# Minibinder against a Chloroflexota alpha/beta hydrolase

Target, an alpha/beta fold hydrolase from Chloroflexota (possibly one domain of it): MVRGQRGWPWMYLNLPYLGEAEAAYNKGDLELVAEIETQIWFQGGGRTAAQVSPTMRQLAYEMNYRALTHEAKKLGKRLPDAAVPSAERLGELNIPTLIIVGEHDIPYITAAADYMLERIPSAHKAIMADAAHLPNMDHPAEFQRLVGAFLAGLRIST

Starting design, an 83-residue minibinder: SFKPVYVIVNPNPDFLFFLLEVLEEIEDDDDEDKEIEVEDEDGNEYYLRIRYGKTEDGDEYAEAELYYDEDSGVPLQTIVRLS

Here is the predicted structure of the unmutated complex.
Amino acid sequence: MVRGQRGWPWMYLNLPYLGEAEAAYNKGDLELVAEIETQIWFQGGGRTAAQVSPTMRQLAYEMNYRALTHEAKKLGKRLPDAAVPSAERLGELNIPTLIIVGEHDIPYITAAADYMLERIPSAHKAIMADAAHLPNMDHPAEFQRLVGAFLAGLRIST
Amino acid sequence: SFKPVYVIVNPNPDFLFFLLEVLEEIEDDDDEDKEIEVEDEDGNEYYLRIRYGKTEDGDEYAEAELYYDEDSGVPLQTIVRLS
Repeated sequence: MVRGQRGWPWMYLNLPYLGEAEAAYNKGDLELVAEIETQIWFQGGGRTAAQVSPTMRQLAYEMNYRALTHEAKKLGKRLPDAAVPSAERLGELNIPTLIIVGEHDIPYITAAADYMLERIPSAHKAIMADAAHLPNMDHPAEFQRLVGAFLAGLRIST
Repeated sequence: SFKPVYVIVNPNPDFLFFLLEVLEEIEDDDDEDKEIEVEDEDGNEYYLRIRYGKTEDGDEYAEAELYYDEDSGVPLQTIVRLS
């Protein structure tokens, strides 16, 4: 996420990643922004381009590039100030909840997942191996398996 | 439905609650994929894409993806609701 992020206690963990993409964006080099964001969000901190599906990587790049070109055409549009979530609103979620996070996602996301796990009463967390910010795109079959296992566990606990 | 269950994918706290509120307001009458415009408290417009399906065990699900606009390719937040 390049924009729309807010001042959560772990926001500082996102600062190293924001600078590279922001510099490219300020130069108007949207292809470079899309490439940097694909490295950060699709590949993740632990994977190189050679370690991910080239077809899925190209799709992630193209999706991101399309979003960036559309966003640039909306120059002057105000970024959302917030839908500001609060700890109280997370605590009101009394529905069985599974939080799925890719193994190679950046620390900002893993910190957010742990914060939510701590505050959503019925939450469980699953880490998807060999995935980053887009785990349902990386490994759709494993994603479906994790969801199914969670549901099965809920039924058995009766 | 028996009850909702949520799967939250790569949680983004800036958008999670908004998407949860939107999902509670939407009726799943026809199980047809849809794209709708939604608005937050401050009047900012977003695009919500909903796709329906079934798990191997026959559980019905709705995969909701929130976007800045209709041409965005990367969701701001994804939630799967199972009922």

## The site

Every structure and every outcome on this page was computed from models, and none has been tested at the bench.

The starting design ran its first strand alongside the target strand spanning Thr97 to Ile100. Backbone hydrogen bonds joined binder Tyr6 to target Pro96 and Leu98, binder Ile8 to target Leu98 and Ile100, and binder Asn10 to target Ile100. Around this pairing, binder Val5, Val7 and Val9 lay against a greasy patch that included target Phe143, Val147, Phe150 and Leu151.

Past the strand, a proline-rich loop carried binder Pro11 and Pro13 towards target Trp8, Trp10, Ala112, Ala113 and Met116. The first binder helix followed, with Phe17 against target Pro85 and Arg89. On another side, a loop near the binder's C-terminal end placed Asp69 and Asp71 beside target His70 and Lys74. Binder Asp59, on strand 4, formed a salt bridge with target Arg155.

## D69I

The binder bearing D69I was predicted to engage the target less tightly than the current lead, which was still the starting design and remained so. Position 69 sits in the binder's C-terminal loop. Asp69 had rested against target His70 and formed a salt bridge with target Lys74, while Ile69 had no steady contact with the target at all. Isoleucine carries no charge, so the lost pairing with lysine probably contributed. The whole pose also shifted: binder Val74 gained contact with target Trp41, but Asp71 lost its hydrogen bond to target His70.

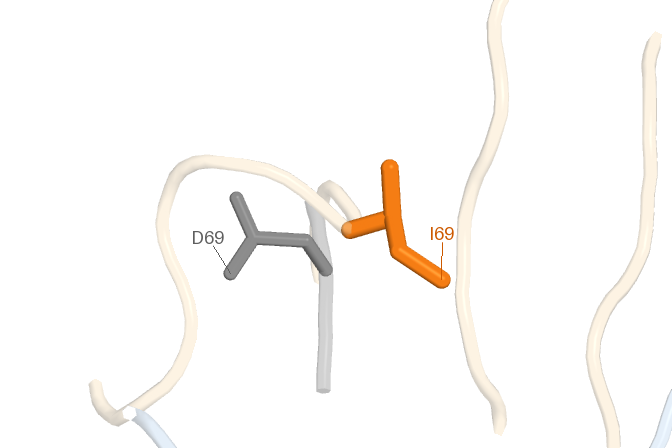
D69I, with the old side chain in gray and the new one in orange, the old binder laid onto the new pose; no target residue (blue) is close enough to be drawn. The close-ups each come from a single predicted structure, whose polar contacts are dashed; only those that persist from model to model count as bonds in the text.

## V74R

Predicted binding to the target after V74R was unchanged, tentatively, and the current lead stayed as it was. Val74, in the same C-terminal loop, had made only light contact with target Met63 and Asn64. Arg74 did much more on paper, with a salt bridge to target Glu37, a hydrogen bond to target Asn64, and packing against target Trp41 and Leu134. Elsewhere, binder Leu82 lost its contact with target Val147. The contacts alone do not explain why so many additions brought no predicted gain.

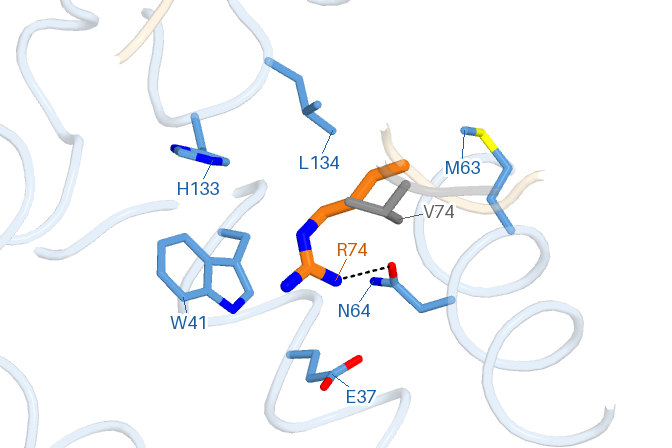
V74R, with target residues Glu37, Trp41, Met63, Asn64, His133 and Leu134.

## Y6F, P11Q, S72R

Put simply, Y6F, P11Q and S72R together were predicted to make this binder stick to the target less tightly, and the starting design remained the current lead. On strand 1, Phe6 kept the backbone hydrogen bonds and the packing of Tyr6, and added contact with target Thr97. In the following loop, Pro11 had been wedged against target Ile99, Ala113 and Met116, whereas Gln11 only brushed target Ile109, Ala112 and Met116. At position 72, in the C-terminal loop, serine and arginine alike made just slight contact with target Ala67.

The clearest local loss was at position 11, where a polar side chain may have suited the nonpolar surroundings poorly. The three mutations came together, however, so their effects cannot be separated here.

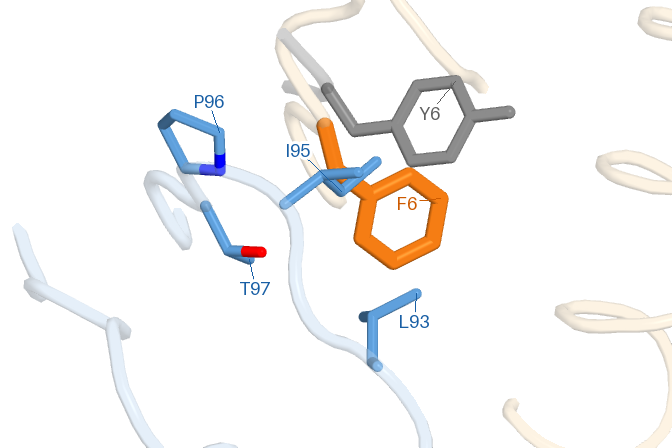
Y6F, with target residues Leu93, Ile95, Pro96 and Thr97.

## N10H, F15Q, D71Y

The predicted grip on the target of the variant with N10H, F15Q and D71Y was far looser than before, so the current lead did not change. Asn10 closes the end of strand 1. His10 kept the side-chain hydrogen bond to the backbone of target His133, but lost both the backbone pairing with target Ile100 and the contact with target Pro135. Gln15, in the loop before the first helix, only grazed target Ser86, where Phe15 had held no steady contact. Tyr71 exchanged the hydrogen bond of Asp71 to target His70 for a backbone one with target Ala67, and still lay against His70.

The pose moved as a whole. The larger ring at position 10 may have disturbed the strand pairing, though the drop belongs to all three mutations jointly.

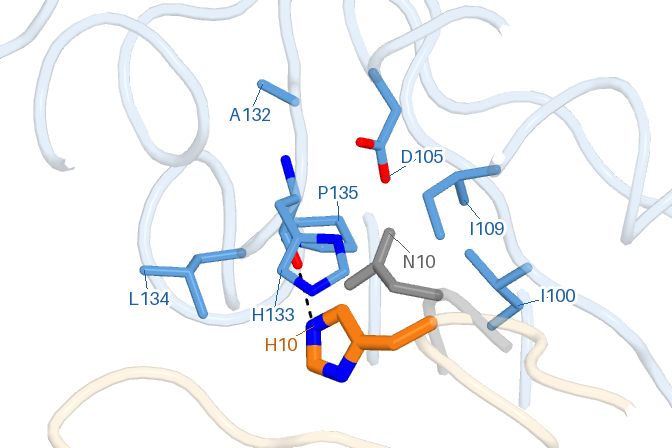
N10H, with target residues Ile100, Asp105, Ile109, Ala132, His133, Leu134 and Pro135.

## Y6W, V9W, D69A

With Y6W, V9W and D69A, the modeled interface against the target was likely worse than that of the current lead, which was retained. Trp6 kept every direct contact of Tyr6. Trp9, further along the same strand, held on to target Pro135 and Phe143 and also reached target Ile100 and Asn136. Ala69 lost the salt bridge to target Lys74 and was left with a faint contact to target Ala67.

The pose shifted, and binder Asn10 lost its backbone hydrogen bond with target Ile100. Two bulky tryptophans on one strand could have strained that pairing, but the lost charge at position 69 may have counted as well, and this design cannot separate them.

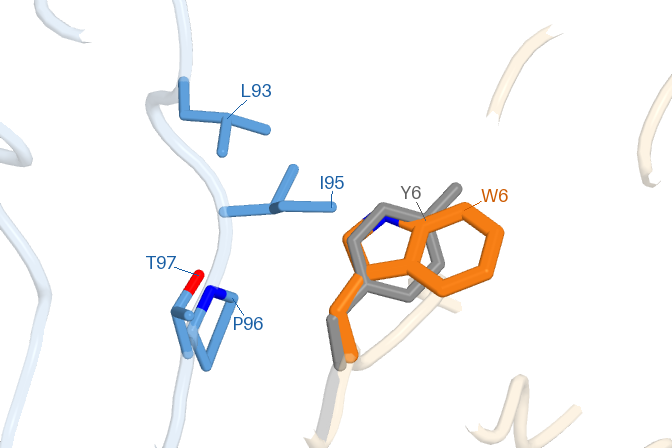
Y6W, with target residues Leu93, Ile95, Pro96 and Thr97.

## I8Y

Within the binder, the I8Y change was predicted to decrease its affinity for the target by a large margin, and the current lead held. Ile8 sits mid-strand, where it touched target Thr97 and shared backbone hydrogen bonds with target Leu98 and Ile100. With Tyr8, the model did not settle on a trustworthy arrangement, so there were no new contacts to compare. The greater bulk of tyrosine is a possible cause.

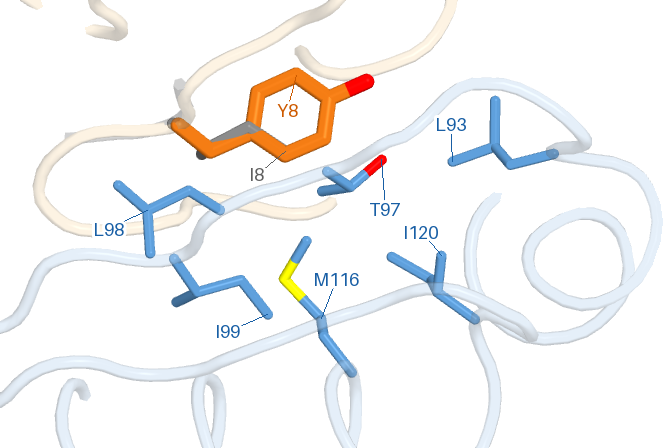
I8Y, with target residues Leu93, Thr97, Leu98, Ile99, Met116 and Ile120.

## N10L, D71Q, G73R

The binder bearing N10L, D71Q and G73R was predicted to engage the target far less tightly than the current lead, still the starting design. Asn10 had supplied the strand-end pairing with target Ile100 and a side-chain hydrogen bond to the backbone of target His133. Asp71 had bonded to target His70, and Gly73 had lightly touched target Met63 and Ala67. No reliable placement emerged for the changed binder, so the fate of these contacts is unknown. Leucine cannot replace asparagine's side-chain hydrogen bond, but nothing shows which of the three mutations did the harm.

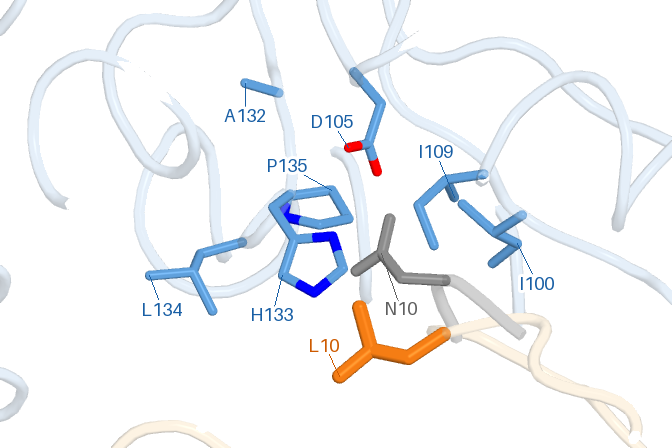
N10L, with target residues Ile100, Asp105, Ile109, Ala132, His133, Leu134 and Pro135.

## V7S

Predicted binding to the target after V7S was strongly reduced, tentatively, and the current lead was kept. Val7, near the middle of strand 1, had nestled against target Leu98, Ile100 and Val147. Once again the model gave no dependable pose. Serine is smaller and more polar than valine, so it probably suited this nonpolar pocket poorly.

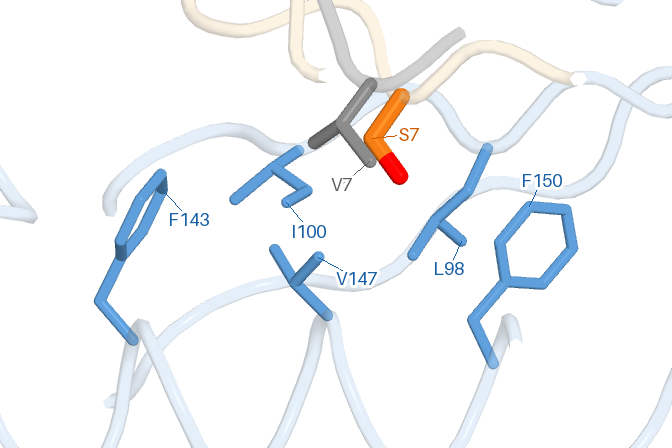
V7S, with target residues Leu98, Ile100, Phe143, Val147 and Phe150.

## N10G

Put simply, N10G was predicted to make this binder stick to the target more tightly, and the design carrying it became the current lead. Gly10 gave up the side-chain hydrogen bond to the backbone of target His133 and the packing against target His133 and Pro135, but kept the backbone pairing with target Ile100. The pose shifted, bringing binder Asp14 to target Tyr108, Phe17 to target Trp8 and Val74 to target Leu134. Pro13 lost target Met116, Phe17 lost target Arg89, and Asp71 lost its hydrogen bond to target His70.

A residue with no side chain may have let the neighboring loop settle closer, which would also fit the poor predictions for the variants containing histidine and leucine here.

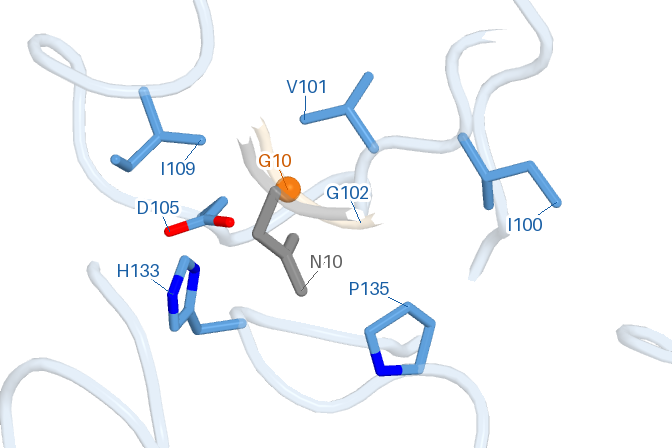
N10G, with target residues Ile100, Val101, Gly102, Asp105, Ile109, His133 and Pro135.

## Y6I

The Y6I variant's predicted grip on the target was looser than before, so the N10G design stayed the current lead. Ile6 preserved both backbone hydrogen bonds and the contact with target Ile95, and added target Thr97. Elsewhere, binder Phe17 regained target Arg89 and Asp71 met target Arg66, while Asp14 lost target Tyr108. The local contacts do not account for the decline. Isoleucine lacks tyrosine's aromatic ring and hydroxyl, and either absence might matter.

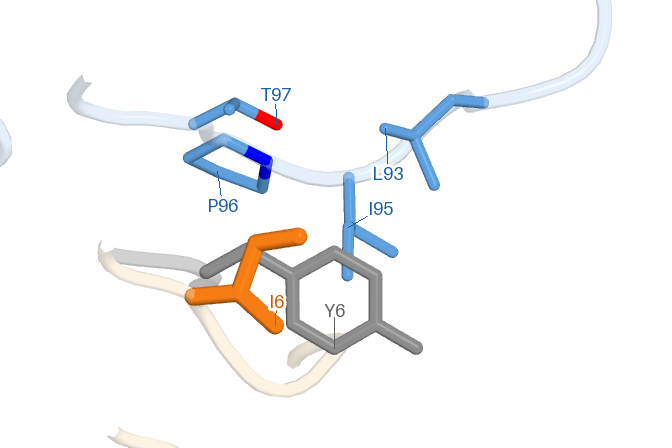
Y6I, with target residues Leu93, Ile95, Pro96 and Thr97.

## D42E

The modeled interface of D42E against the target was likely equal to that of the current lead, which was not replaced. Position 42 lies in a binder loop facing target Asp81. Asp42 had touched that residue lightly, and the longer Glu42 pressed against it. Binder Asp14 also gained a hydrogen bond to the backbone of target Gly4, and Asp59 gained contact with target Leu151. Bringing two negative charges together may have offset these additions.

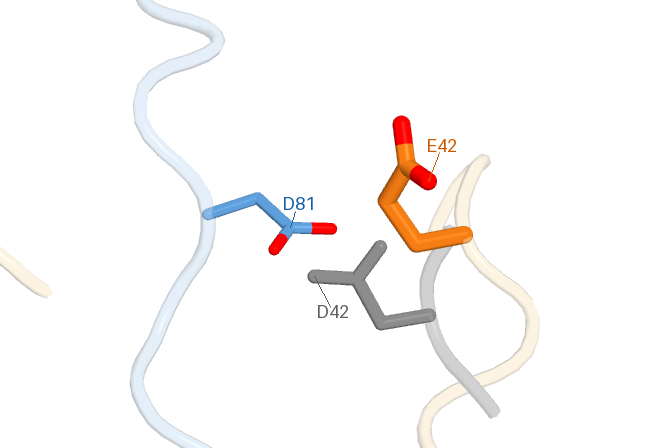
D42E, with target residue Asp81.

## Y6F

Within the binder, the Y6F change, now made alone on the N10G design, was predicted to decrease its affinity for the target, and the current lead was unaffected. Phe6 kept both backbone hydrogen bonds and the contact with target Ile95, and picked up target Leu93 and Thr97. More contact thus came with a poorer prediction. Phenylalanine differs from tyrosine only by the missing hydroxyl, so that polar group probably helped in some way the listed contacts do not show.

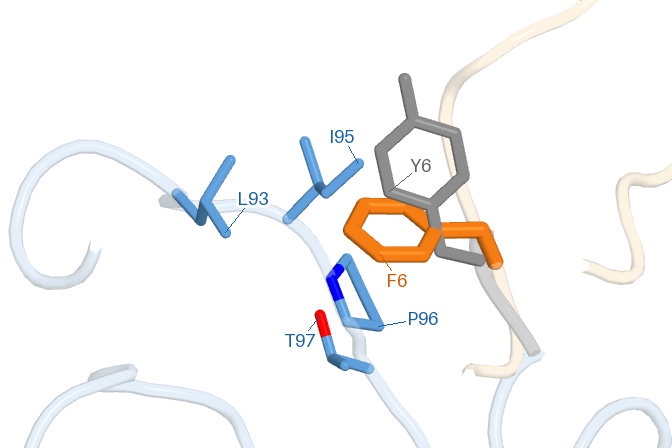
Y6F on the N10G design, with target residues Leu93, Ile95, Pro96 and Thr97.

## L16T, E45S, Y46V

The binder bearing L16T, E45S and Y46V was predicted to engage the target as tightly as the current lead, which stayed in place. Thr16, on the first helix, still rested against target Met116 as Leu16 had. On strand 3, Ser45 lost a faint contact with target Lys74, and Val46 exchanged a light touch on target Pro80 for firmer contact with target Leu79. The pose shifted and binder Asp14 lost target Tyr108. Small gains and losses may have canceled out, and the three mutations were not tested apart.

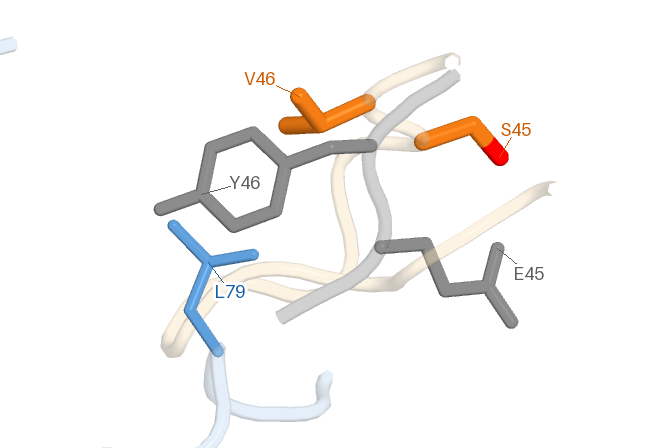
E45S and Y46V, the old binder laid onto the new pose, with target residue Leu79.

## D42N, S72D, L82Q

Predicted binding to the target after D42N, S72D and L82Q was improved, tentatively, and this design became the current lead with N10G retained. Asn42 touched target Leu79 and Asp81 lightly, without the negative charge of Asp42. Asp72 lay firmly against target Ala67, where Ser72 had only skimmed target Met63, Arg66 and Ala67. On the last strand, Gln82 kept just a trace of Leu82's contact with target Leu151.

The pose shifted too: binder Val7 moved from target Val147 to Phe150, and binder Asp14 and Phe15 both reached target Leu79. Nothing here shows which mutation was responsible for the predicted gain.

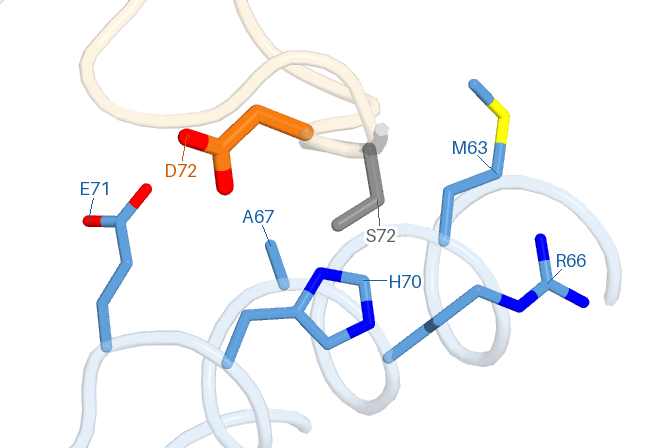
S72D, with target residues Met63, Arg66, Ala67, His70 and Glu71.

## P11Y

Put simply, P11Y was predicted to make this binder stick to the target far less tightly, and the current lead was kept. Pro11 had fitted against target Ile99, Ala113 and Met116. Tyr11 lost all three and only skimmed target Trp8 and Ile109. As the pose shifted, binder Asn12 lost target Ile109, Pro13 lost target Ala112 and Asp14 lost target Leu79, while Phe17 gained target Arg89 and Leu93. Tyrosine was probably too large for the space that proline had filled.

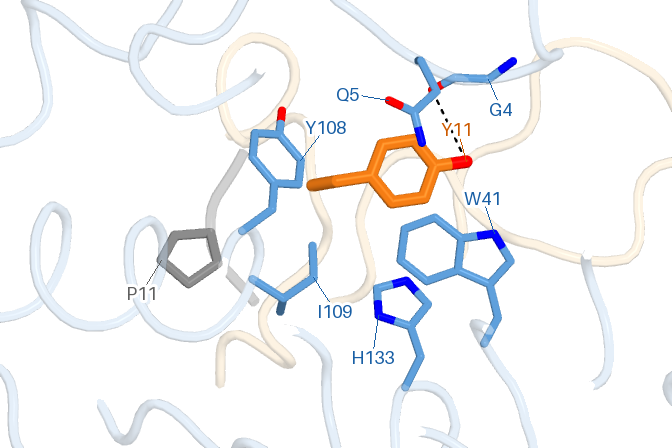
P11Y, the old binder laid onto the new pose, with target residues Gly4, Gln5, Trp41, Tyr108, Ile109 and His133.

## E45D

The E45D variant's predicted grip on the target was no tighter or looser than before, and the current lead did not change. At this strand 3 position, the binder's backbone made a hydrogen bond to target Arg78, and it did so with either residue. Since both side chains are acidic, little local change would be expected. Contacts in the loop were reshuffled, with binder Asp14 trading target Leu79 and Tyr108 for a hydrogen bond to target Trp8.

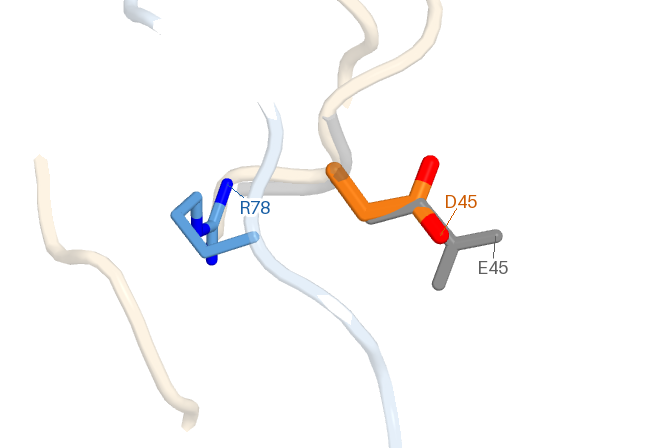
E45D, with target residue Arg78.

## D14K

The modeled interface of D14K against the target was likely equal to that of the current lead, which again stayed put. Asp14, in the loop before the first helix, had packed against target Leu79 and Tyr108 and hydrogen-bonded to Tyr108. Lys14 formed a salt bridge with target Asp81 instead and also touched target Val84. In exchange, binder Phe15 lost target Leu79 and Pro80, and Phe17 lost target Trp8. The new pairing of opposite charges may have made up for the lost packing.

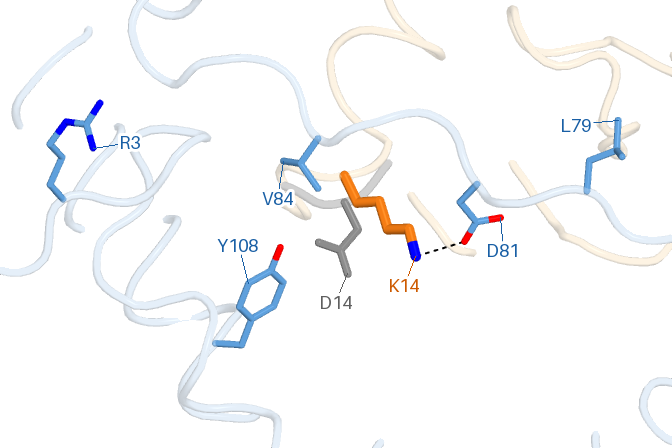
D14K, with target residues Arg3, Leu79, Asp81, Val84 and Tyr108.

## D14E, F17L, N44D

Within the binder, the combined D14E, F17L and N44D change was predicted to decrease its affinity for the target by a large margin, so the current lead was kept. Glu14 lost the hydrogen bond to target Tyr108 and lay against target Ala82. Leu17, on the first helix, left target Trp8 and Leu90 for Pro85 and Arg89. Asp44, on strand 3, only brushed target Arg78 and Pro80, where Asn44 had packed against Arg78. Binder Phe15, Phe18 and Asp40 lost contacts nearby as well.

Leucine lacks the aromatic ring that had met target Trp8, which may have weakened the helix's hold, but the three mutations cannot be told apart.

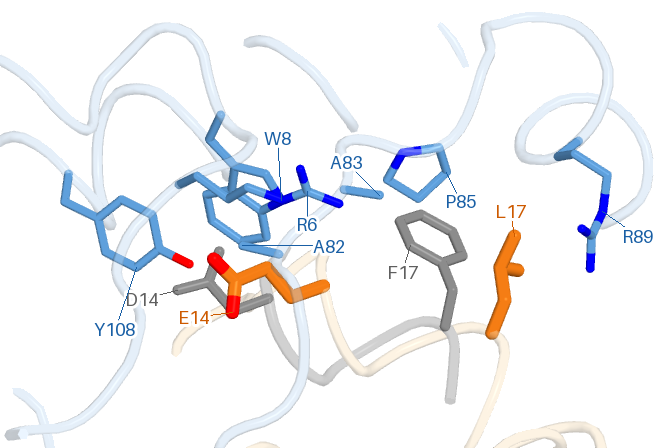
D14E and F17L, with target residues Arg6, Trp8, Ala82, Ala83, Pro85, Arg89 and Tyr108.

## The overall best design

The best design was the starting binder with N10G, D42N, S72D and L82Q, and its binding was predicted to be far better than that of the start.

Final design: SFKPVYVIVGPNPDFLFFLLEVLEEIEDDDDEDKEIEVEDENGNEYYLRIRYGKTEDGDEYAEAELYYDEDDGVPLQTIVRQS

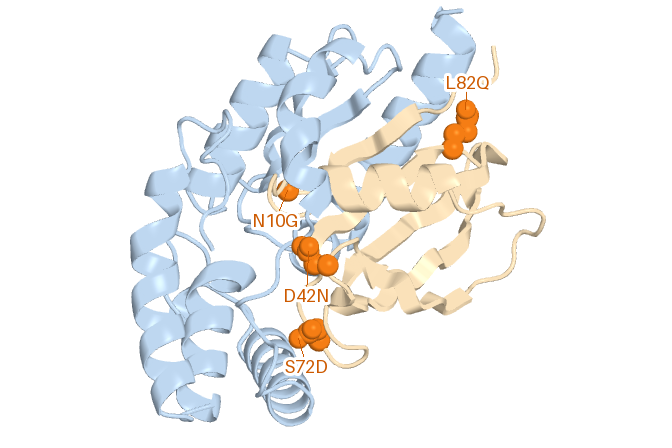
The whole final complex, target in pale blue and binder in pale orange, with the side chains that differ from the start shown as orange spheres.

## What this target wants from a binder

The predictions favor a binder strand paired with target Thr97 to Ile100 and lined with nonpolar side chains. Position 7 calls for a greasy residue such as valine, since serine was predicted to be far worse. Position 8 favors isoleucine over tyrosine. Position 6 favors tyrosine: phenylalanine and isoleucine each looked worse alone, and tryptophan did so in company.

At position 10, where the strand ends, glycine is favored. Histidine and leucine appeared only in combinations, both predicted to be far worse. Position 11 favors proline against target Ile99, Ala113 and Met116. Tyrosine was predicted to be far worse there, and glutamine belonged to a weaker combination. Phe17 is worth keeping near target Trp8 and Leu90, although its replacement by leucine was never isolated.

Near target His70 and Lys74, the predictions favor an acid at position 69, as isoleucine alone and alanine in a group both looked worse. Aspartate at 72 and asparagine at 42 came with a predicted gain, shared with L82Q, so their separate worth is unknown. Positions 14, 45 and 74 look more forgiving: D14K, E45D and V74R each left the prediction about level.

What to avoid, on these predictions, is bulk at positions 8 and 11, polarity at position 7, and the loss of the acid at position 69. New contacts are also a poor guide by themselves, because V74R and Y6F both added them without any predicted benefit.